# Minibinder mutations against a Cupriavidus LysR-family regulator

Target, a LysR-family helix-turn-helix regulatory protein from Cupriavidus (possibly a single domain): MDQLAAMQIFTNIVDRGGCVRASEALGIPKSVIFRSIILLESQLGARLICRTTRNVRLTEEGAYYYGMCKRILSAIAEADLSEGQNQA

Starting binder, 85 residues: MDRRLRVILREIRRWLRQIRRRRRRGRGRRSRKRIRIMARIFYRLAASVLDELLPNASPRDREEVRREAEELEEEAEELIRRAED

Backbone model:
Amino acid sequence: MDQLAAMQIFTNIVDRGGCVRASEALGIPKSVIFRSIILLESQLGARLICRTTRNVRLTEEGAYYYGMCKRILSAIAEADLSEGQNQA
Amino acid sequence: MDRRLRVILREIRRWLRQIRRRRRRGRGRRSRKRIRIMARIFYRLAASVLDELLPNASPRDREEVRREAEELEEEAEELIRRAED
Repeated sequence: MDQLAAMQIFTNIVDRGGCVRASEALGIPKSVIFRSIILLESQLGARLICRTTRNVRLTEEGAYYYGMCKRILSAIAEADLSEGQNQA
Repeated sequence: MDRRLRVILREIRRWLRQIRRRRRRGRGRRSRKRIRIMARIFYRLAASVLDELLPNASPRDREEVRREAEELEEEAEELIRRAED
């Protein structure tokens, strides 16, 4: 699984408040989103999302990962905009 | 492609400096635990992102990125090791 895709899935879960809404926003089946988060947590060796709450709530590790993801994804988007805005 | 790599490397380096700054300010076992978590997550994320981007880089950029990744890896391992003390 691509790490950039996993980062996008995770941040959308947080930003939109749940897997269902992230599924709708990304056009990715909810089952794929669940599997992606489970795999991501396994790869990091850390729980990122608290499993016991109705609302999306981050663990300490999850909050750190979220911050890194947002910065990296923003940097990629900025770079893509620069590529599309080549000036003559 | 090269621009994306350079921007991502800049962000990864800024994050590493932030972790170092927090380590320097840390005074207790709770602070060292937080730094260890940050360093572990930073290492896994940085390594994975670079591995994903590296095959698509030009041969020249690939060598530079590999050197940068090795340097970042060493710094992350040092941070993890020191946080365990």

The site was largely helical. Binder helix 1 lay along the target from Met68 to Ser82, while helix 2 ran from target Glu60 and Glu61, past Tyr64 and Tyr65, to Gln3 and Leu4. All structures and binding effects described here come from prediction rather than measurement. Each step mutated the incumbent, the best design up to that point.

## Step 1: L45S/S48L

In helix 2, Leu45 packed on target Met7, Met68 and Ile72, and Ser48 on target Gln3. The variant was predicted to bind more strongly than the starting design and became the incumbent. Ser45 sat against target Tyr65 and Met68, while Leu48 reached both Gln3 and Gln43. Moving bulk one turn along the helix may have improved the fit.

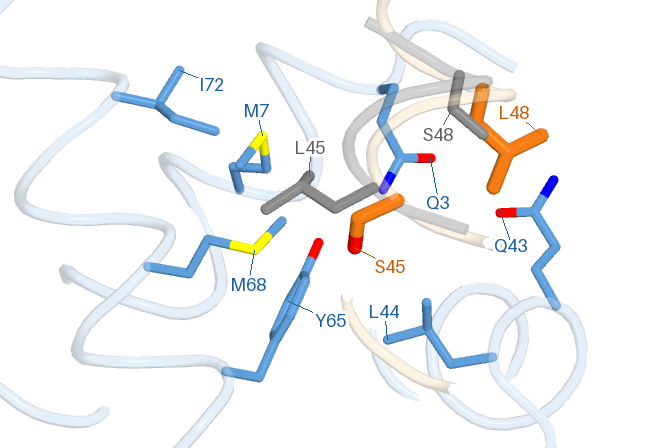
L45S/S48L near target Gln3, Gln43, Tyr65 and Met68, with old side chains gray, new ones orange and target residues blue. Each close-up shows one of several predicted models, with close polar atoms joined by dashes; the text counts only contacts that most of the models share.

## Step 2: W15L/R40A/I41Y

Trp15 in helix 1 covered target Gly67, Met68 and Arg71. In helix 2, Arg40 grazed the target and Ile41 packed on its Leu44 and Tyr65. With these mutations, modelled binding was impaired, and they were dropped. Leu15 contacted target Met68, Arg71 and Ile72, Ala40 made no lasting contact, and Tyr41 exchanged Tyr65 for Ala46. The tyrosine may have fitted poorly where isoleucine had been.

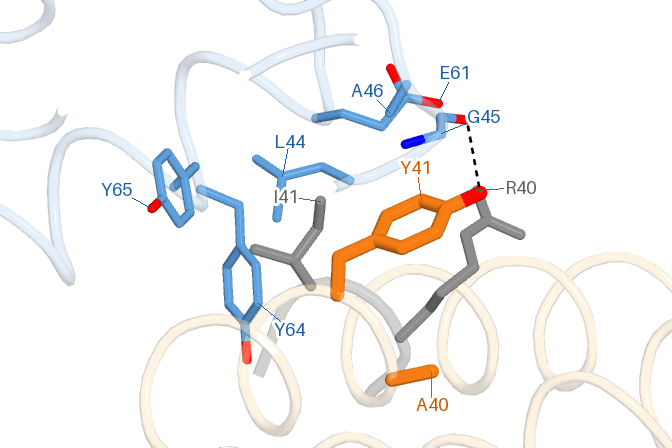
I41Y and R40A near target Leu44, Ala46 and Tyr65.

## Step 3: I37R/E52S

Ile37 packed on target Glu61. Glu52 hydrogen-bonded to the backbone of target Gln3 and Leu4, close to the like-charged Asp2. The variant outperformed the incumbent in predicted binding and replaced it. Arg37 only brushed target Glu60 and Glu61, and Ser52 only brushed Gln3. Both mutations plausibly suited the target's negative charge, one adding attraction and the other removing repulsion.

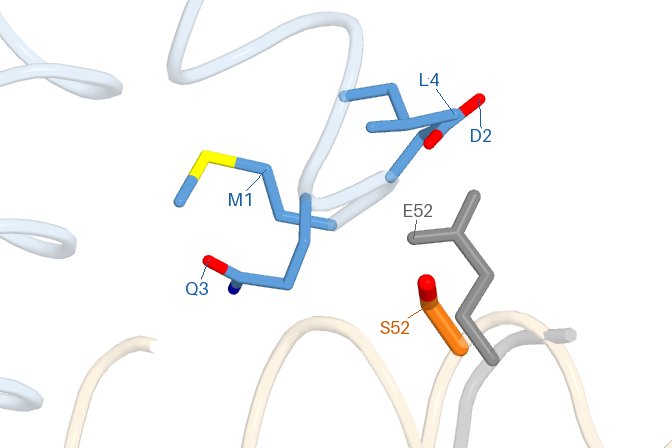
E52S beside target Asp2, Gln3 and Leu4.

## Step 4: D51A

Asp51 in helix 2 had no persistent target contact. The variant was computed to bind more strongly and was kept. Ala51 made none either, so contacts did not explain the gain. Alanine's greater helix propensity or the loss of a negative charge may have helped.

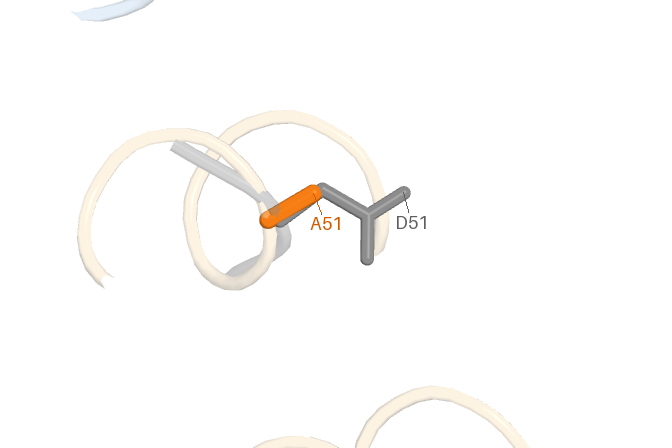
D51A, with no target residue near enough to draw.

## Step 5: V7A/W15L/E70R

Val7 packed on target Ala75 and Ala79, and Trp15 on target Tyr64, Gly67, Met68 and Arg71. Glu70, in helix 3, lay outside the interface. Predicted binding improved, and all three mutations were carried forward. Ala7 retained only Ala75, Leu15 only Arg71, and Arg70 stayed clear of the target, while binder Arg40 gained a hydrogen bond to the backbone of target Gly45. The reduced packing offered no obvious explanation, but W15L was evidently acceptable with different partners from those of step 2.

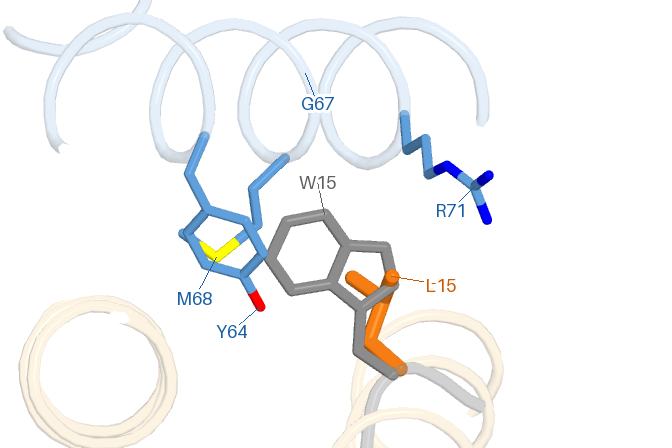
W15L beside target Tyr64, Met68 and Arg71.

## Step 6: R4H/Q18E/R40K

Arg4 packed on target Ile76 and formed a salt bridge with Asp80. Gln18 skimmed target Arg71, and Arg40 bonded to target Gly45. Modelled binding surpassed that of the incumbent, and the variant took its place. His4 kept Ile76 and hydrogen-bonded to Asp80, which gained a salt bridge from binder Arg3. Glu18 paired with Arg71, Lys40 let go of the target, and binder Ile8 gained target Leu4. The new charge pairs may have outweighed the lost bonds.

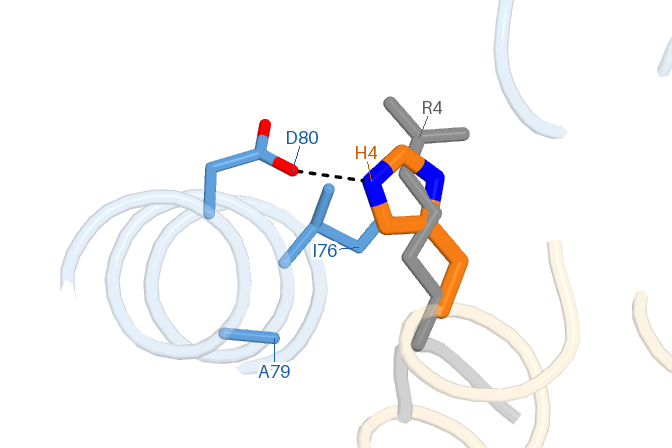
R4H beside target Ile76, Ala79 and Asp80.

## Step 7: L15E/E18Y/M38V

Leu15 packed on target Arg71, Glu18 paired with it, and Met38 lay across target Glu60, Glu61 and Tyr64. The variant was predicted to bind about as strongly as the incumbent, which stayed. Tyr18 lost contact, Val38 kept only Tyr64, and binder Glu11 lost its own salt bridge to Arg71. Glu15, however, paired with Arg71 and hydrogen-bonded to Tyr64, perhaps making up the difference.

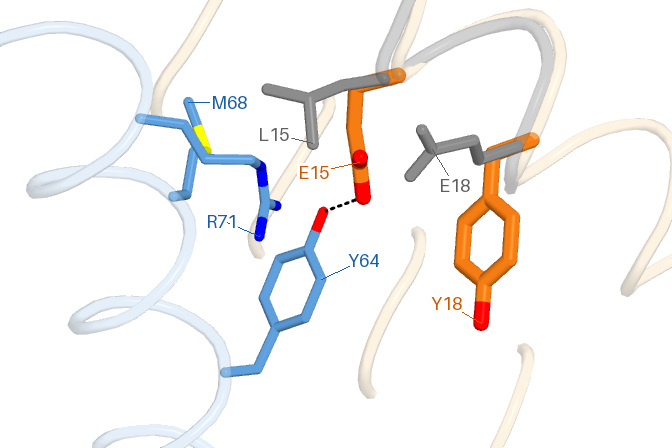
L15E/E18Y near target Tyr64, Met68 and Arg71.

## Step 8: E18M/R37F

Glu18 formed a salt bridge with target Arg71, and Arg37 by now did so with target Glu60 and Glu61. Computed binding was severely impaired, and the pair was discarded. Met18 merely packed on Arg71, and Phe37 hardly reached Glu61. Removing charge pairs from both helices without replacement was the likely cost.

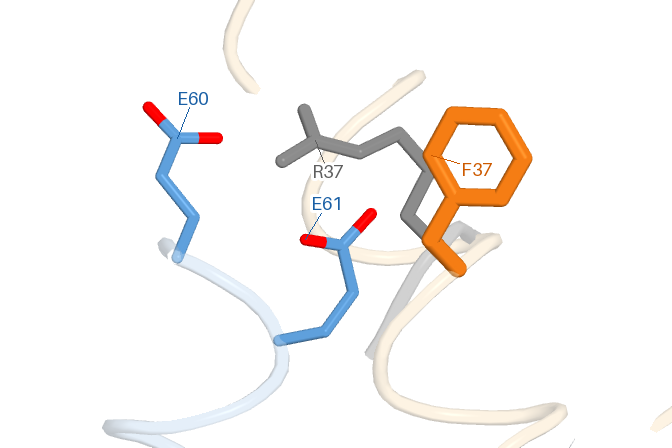
R37F beside target Glu60 and Glu61.

## Step 9: R3H/I8F/F42A

Arg3 paired with target Asp80 and packed on Ala79 and Glu83. Ile8 contacted target Leu4 and Ile76, and Phe42 target Tyr64 and Met68. Predicted binding fell far below the incumbent's, so the variant was set aside. His3 kept only Glu83, Phe8 shifted to Ile72, and Ala42 scarcely reached its former partners. Binder Glu11 also lost target Arg71. Both hydrophobic packing and charge pairing appeared to suffer.

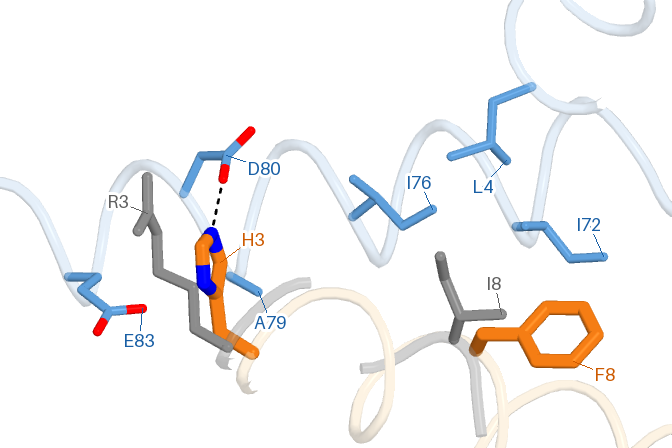
R3H/I8F near target Leu4, Ile72, Ile76 and Asp80.

## Step 10: R37K/I41R/V49Y

Arg37 paired with target Glu60 and Glu61, Ile41 packed on target Glu61, Tyr64 and Tyr65, and Val49 on target Gln3 and Met7. The variant was expected to bind far less strongly and was dropped. It could not be placed reliably on the target, leaving its contacts unknown. A charge at position 41 or a large ring at 49 may have disrupted packing.

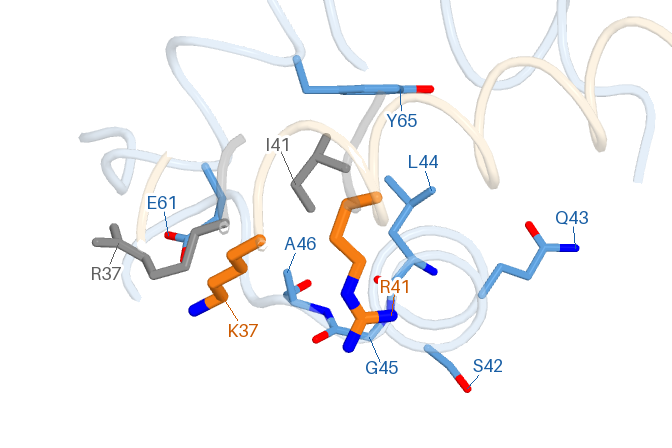
I41R and R37K, overlaid on the earlier design's pose, near target Leu44, Glu61 and Tyr65.

## Step 11: S45P

Ser45, in the middle of helix 2, rested against target Tyr65 and Met68. Proline greatly impaired modelled binding and was not kept. Pro45 retained both contacts and added target Leu44, but binder Arg3, Ile8 and Phe42 lost target Asp80, Leu4 and Tyr64, respectively. Proline cannot donate a backbone hydrogen bond, so it probably distorted the helix.

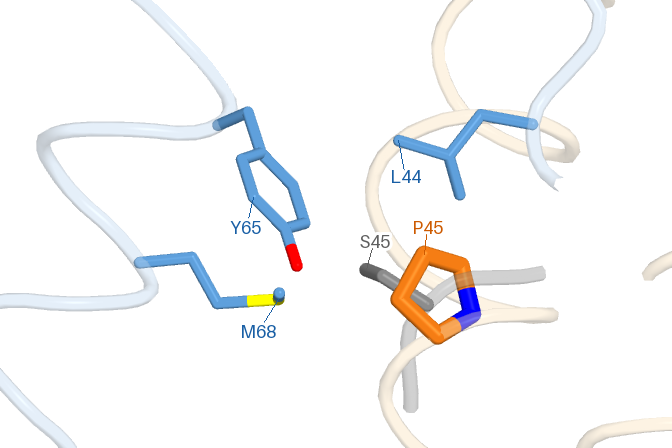
S45P beside target Leu44, Tyr65 and Met68.

## Step 12: L15F/I41V/R44E

Leu15 contacted target Arg71, Ile41 target Glu61, Tyr64 and Tyr65, and Arg44 target Leu44. The variant underperformed the incumbent in predicted binding and was rejected. Phe15 added target Tyr64 and Met68, and Glu44 kept its packing, but Val41 lost Tyr64. The salt bridges of binder Arg3 and Glu18 also disappeared. Valine may have been too short, though the charge reversal could also have contributed.

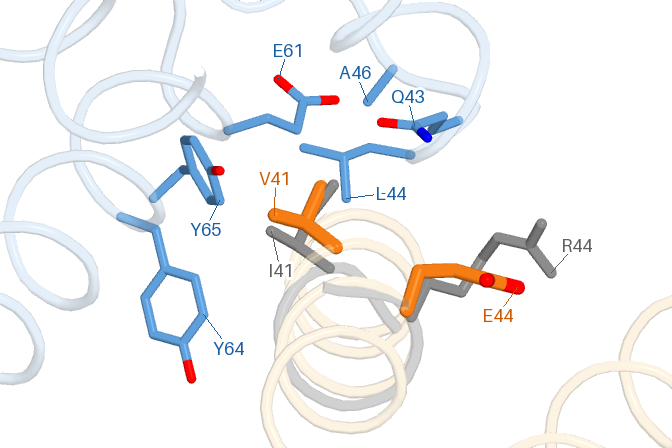
I41V/R44E near target Leu44, Tyr64 and Tyr65.

## Step 13: L15F/M38Q

Leu15 lay on target Arg71, and Met38 on target Glu60, Glu61 and Tyr64. Predicted binding was about the same, and the incumbent remained. Phe15 added target Met68, while Gln38 kept only Tyr64. Either both positions were tolerant or the effects cancelled.

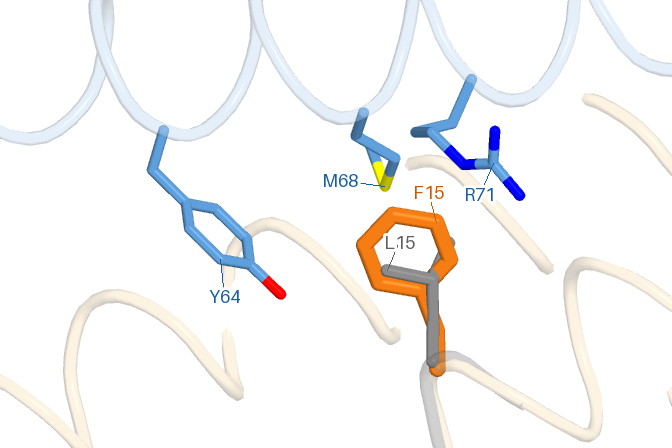
L15F beside target Tyr64, Met68 and Arg71.

## Step 14: I12T

Ile12 in helix 1 made only glancing contact with target Ile72. Computed binding was greatly impaired, and the mutation was dropped. Thr12 made similarly light contact, while binder Ile8 lost target Leu4. So small a change at the interface hardly explained the result; Ile12 may instead have supported the binder's own fold.

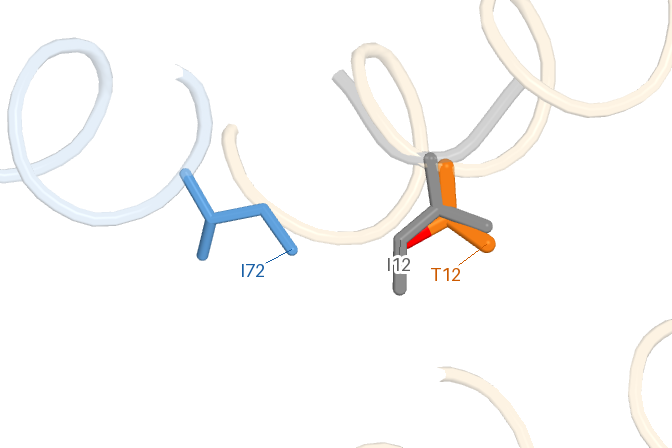
I12T beside target Ile72.

## Step 15: R44Y/A46L

In helix 2, Arg44 packed on target Leu44, and Ala46 grazed target Met68. The variant fell well behind the incumbent in modelled binding and was discarded. Tyr44 kept its partner, but Leu46 had none, and binder Ile8, Glu11 and Phe42 lost packing on target Leu4, Ile72 and Tyr64, respectively. Extra bulk at position 46 may have displaced the binder's helices.

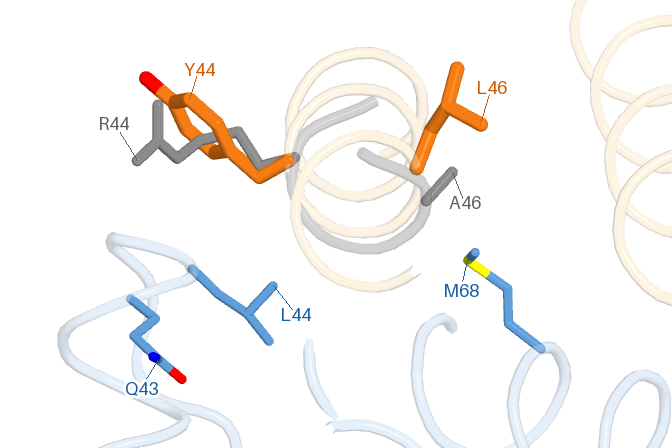
R44Y/A46L near target Gln43, Leu44 and Met68.

## Step 16: E11A/E18Q/A46V

Glu11 and Glu18 both paired with target Arg71. Glu11 also packed on target Ile72, and Ala46 brushed target Met68. The variant was predicted to bind much less strongly and was not adopted. Ala11 kept only Ile72, Gln18 offered Arg71 a neutral hydrogen bond, and Val46 made no stable contact. Binder Arg3 also lost its salt bridge. Leaving Arg71 without an acidic partner probably hurt, as may enlarging position 46.

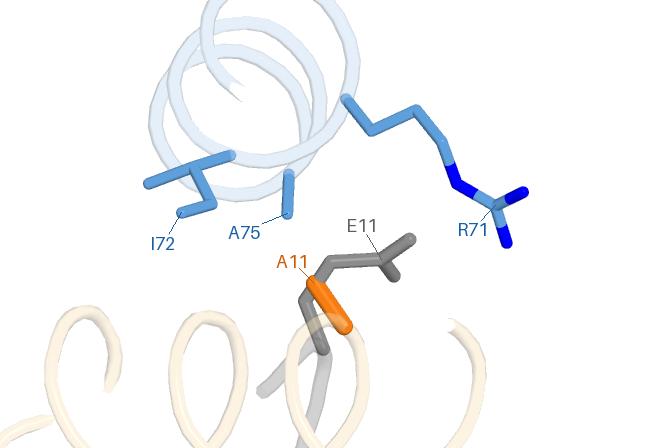
E11A beside target Arg71, Ile72 and Ala75.

## Step 17: L15F/I19L/I41L

Leu15 packed on target Arg71, Ile19 skimmed target Tyr64, and Ile41 contacted target Glu61, Tyr64 and Tyr65. Predicted binding was impaired, so the incumbent stayed. Phe15 spread across target Tyr64, Gly67, Met68 and Arg71, Leu19 remained peripheral, and Leu41 traded Tyr65 for Leu44. Because L15F had been tolerated in step 13, the altered side-chain shape at 41 or 19 was the likelier cause.

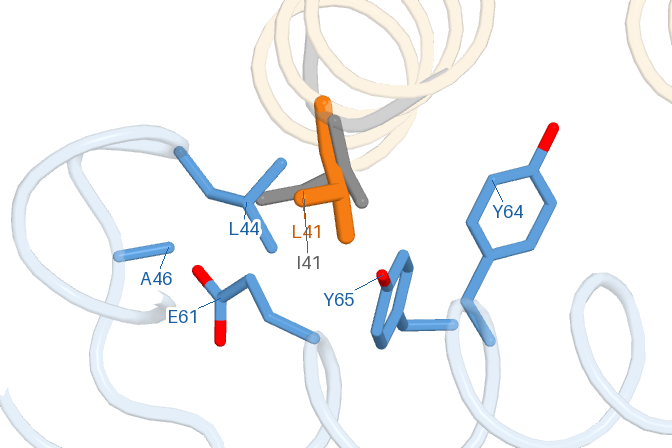
I41L near target Leu44, Tyr64 and Tyr65.

## The final design

The step 6 variant was the best overall, with a confidently modelled interface and far better predicted binding than the start. It carried R4H/V7A/W15L/Q18E/I37R/R40K/L45S/S48L/D51A/E52S/E70R.

Final sequence: MDRHLRAILREIRRLLREIRRRRRRGRGRRSRKRIRRMAKIFYRSAALVLASLLPNASPRDREEVRREARELEEEAEELIRRAED

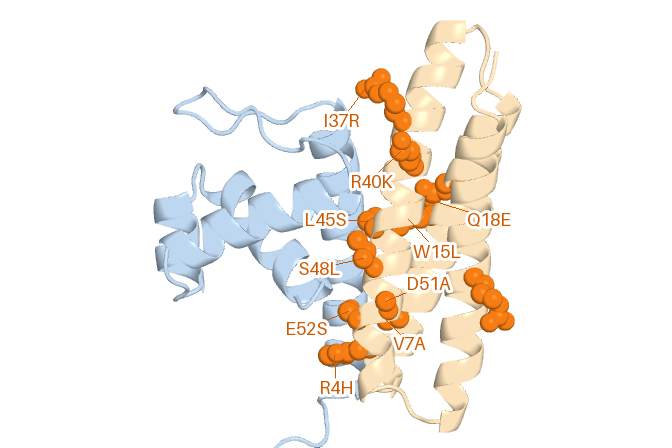
The final complex, with the target pale blue, the binder pale orange and side chains that differ from the start as orange spheres.

## What the target wants from a binder

The predictions favored complementary charges around a closely fitted hydrophobic center. Target Arg71 was best met by acidic side chains, here Glu11 and Glu18, although Glu15 appeared able to substitute. Binder Arg34 and Arg37 suited target Glu60 and Glu61, and Arg3 and His4 suited target Asp80. Neutral residues were preferred at binder positions 51 and 52, the latter near target Asp2.

In the center, the models favored binder Ile8 against target Leu4 and Ile76, Ile41 against Tyr64 and Tyr65, and Phe42 against Tyr64 and Met68. A small Ser45 worked together with Leu48, and Val49 packed on target Gln3 and Met7. Binder positions 15 and 38 appeared more forgiving.

The predictions argued most directly against proline at binder position 45 and threonine at 12. Every variant that replaced Ile41, Arg37 or Arg44, or enlarged Ala46, also had weaker predicted binding, but each carried other mutations, so those warnings were less certain.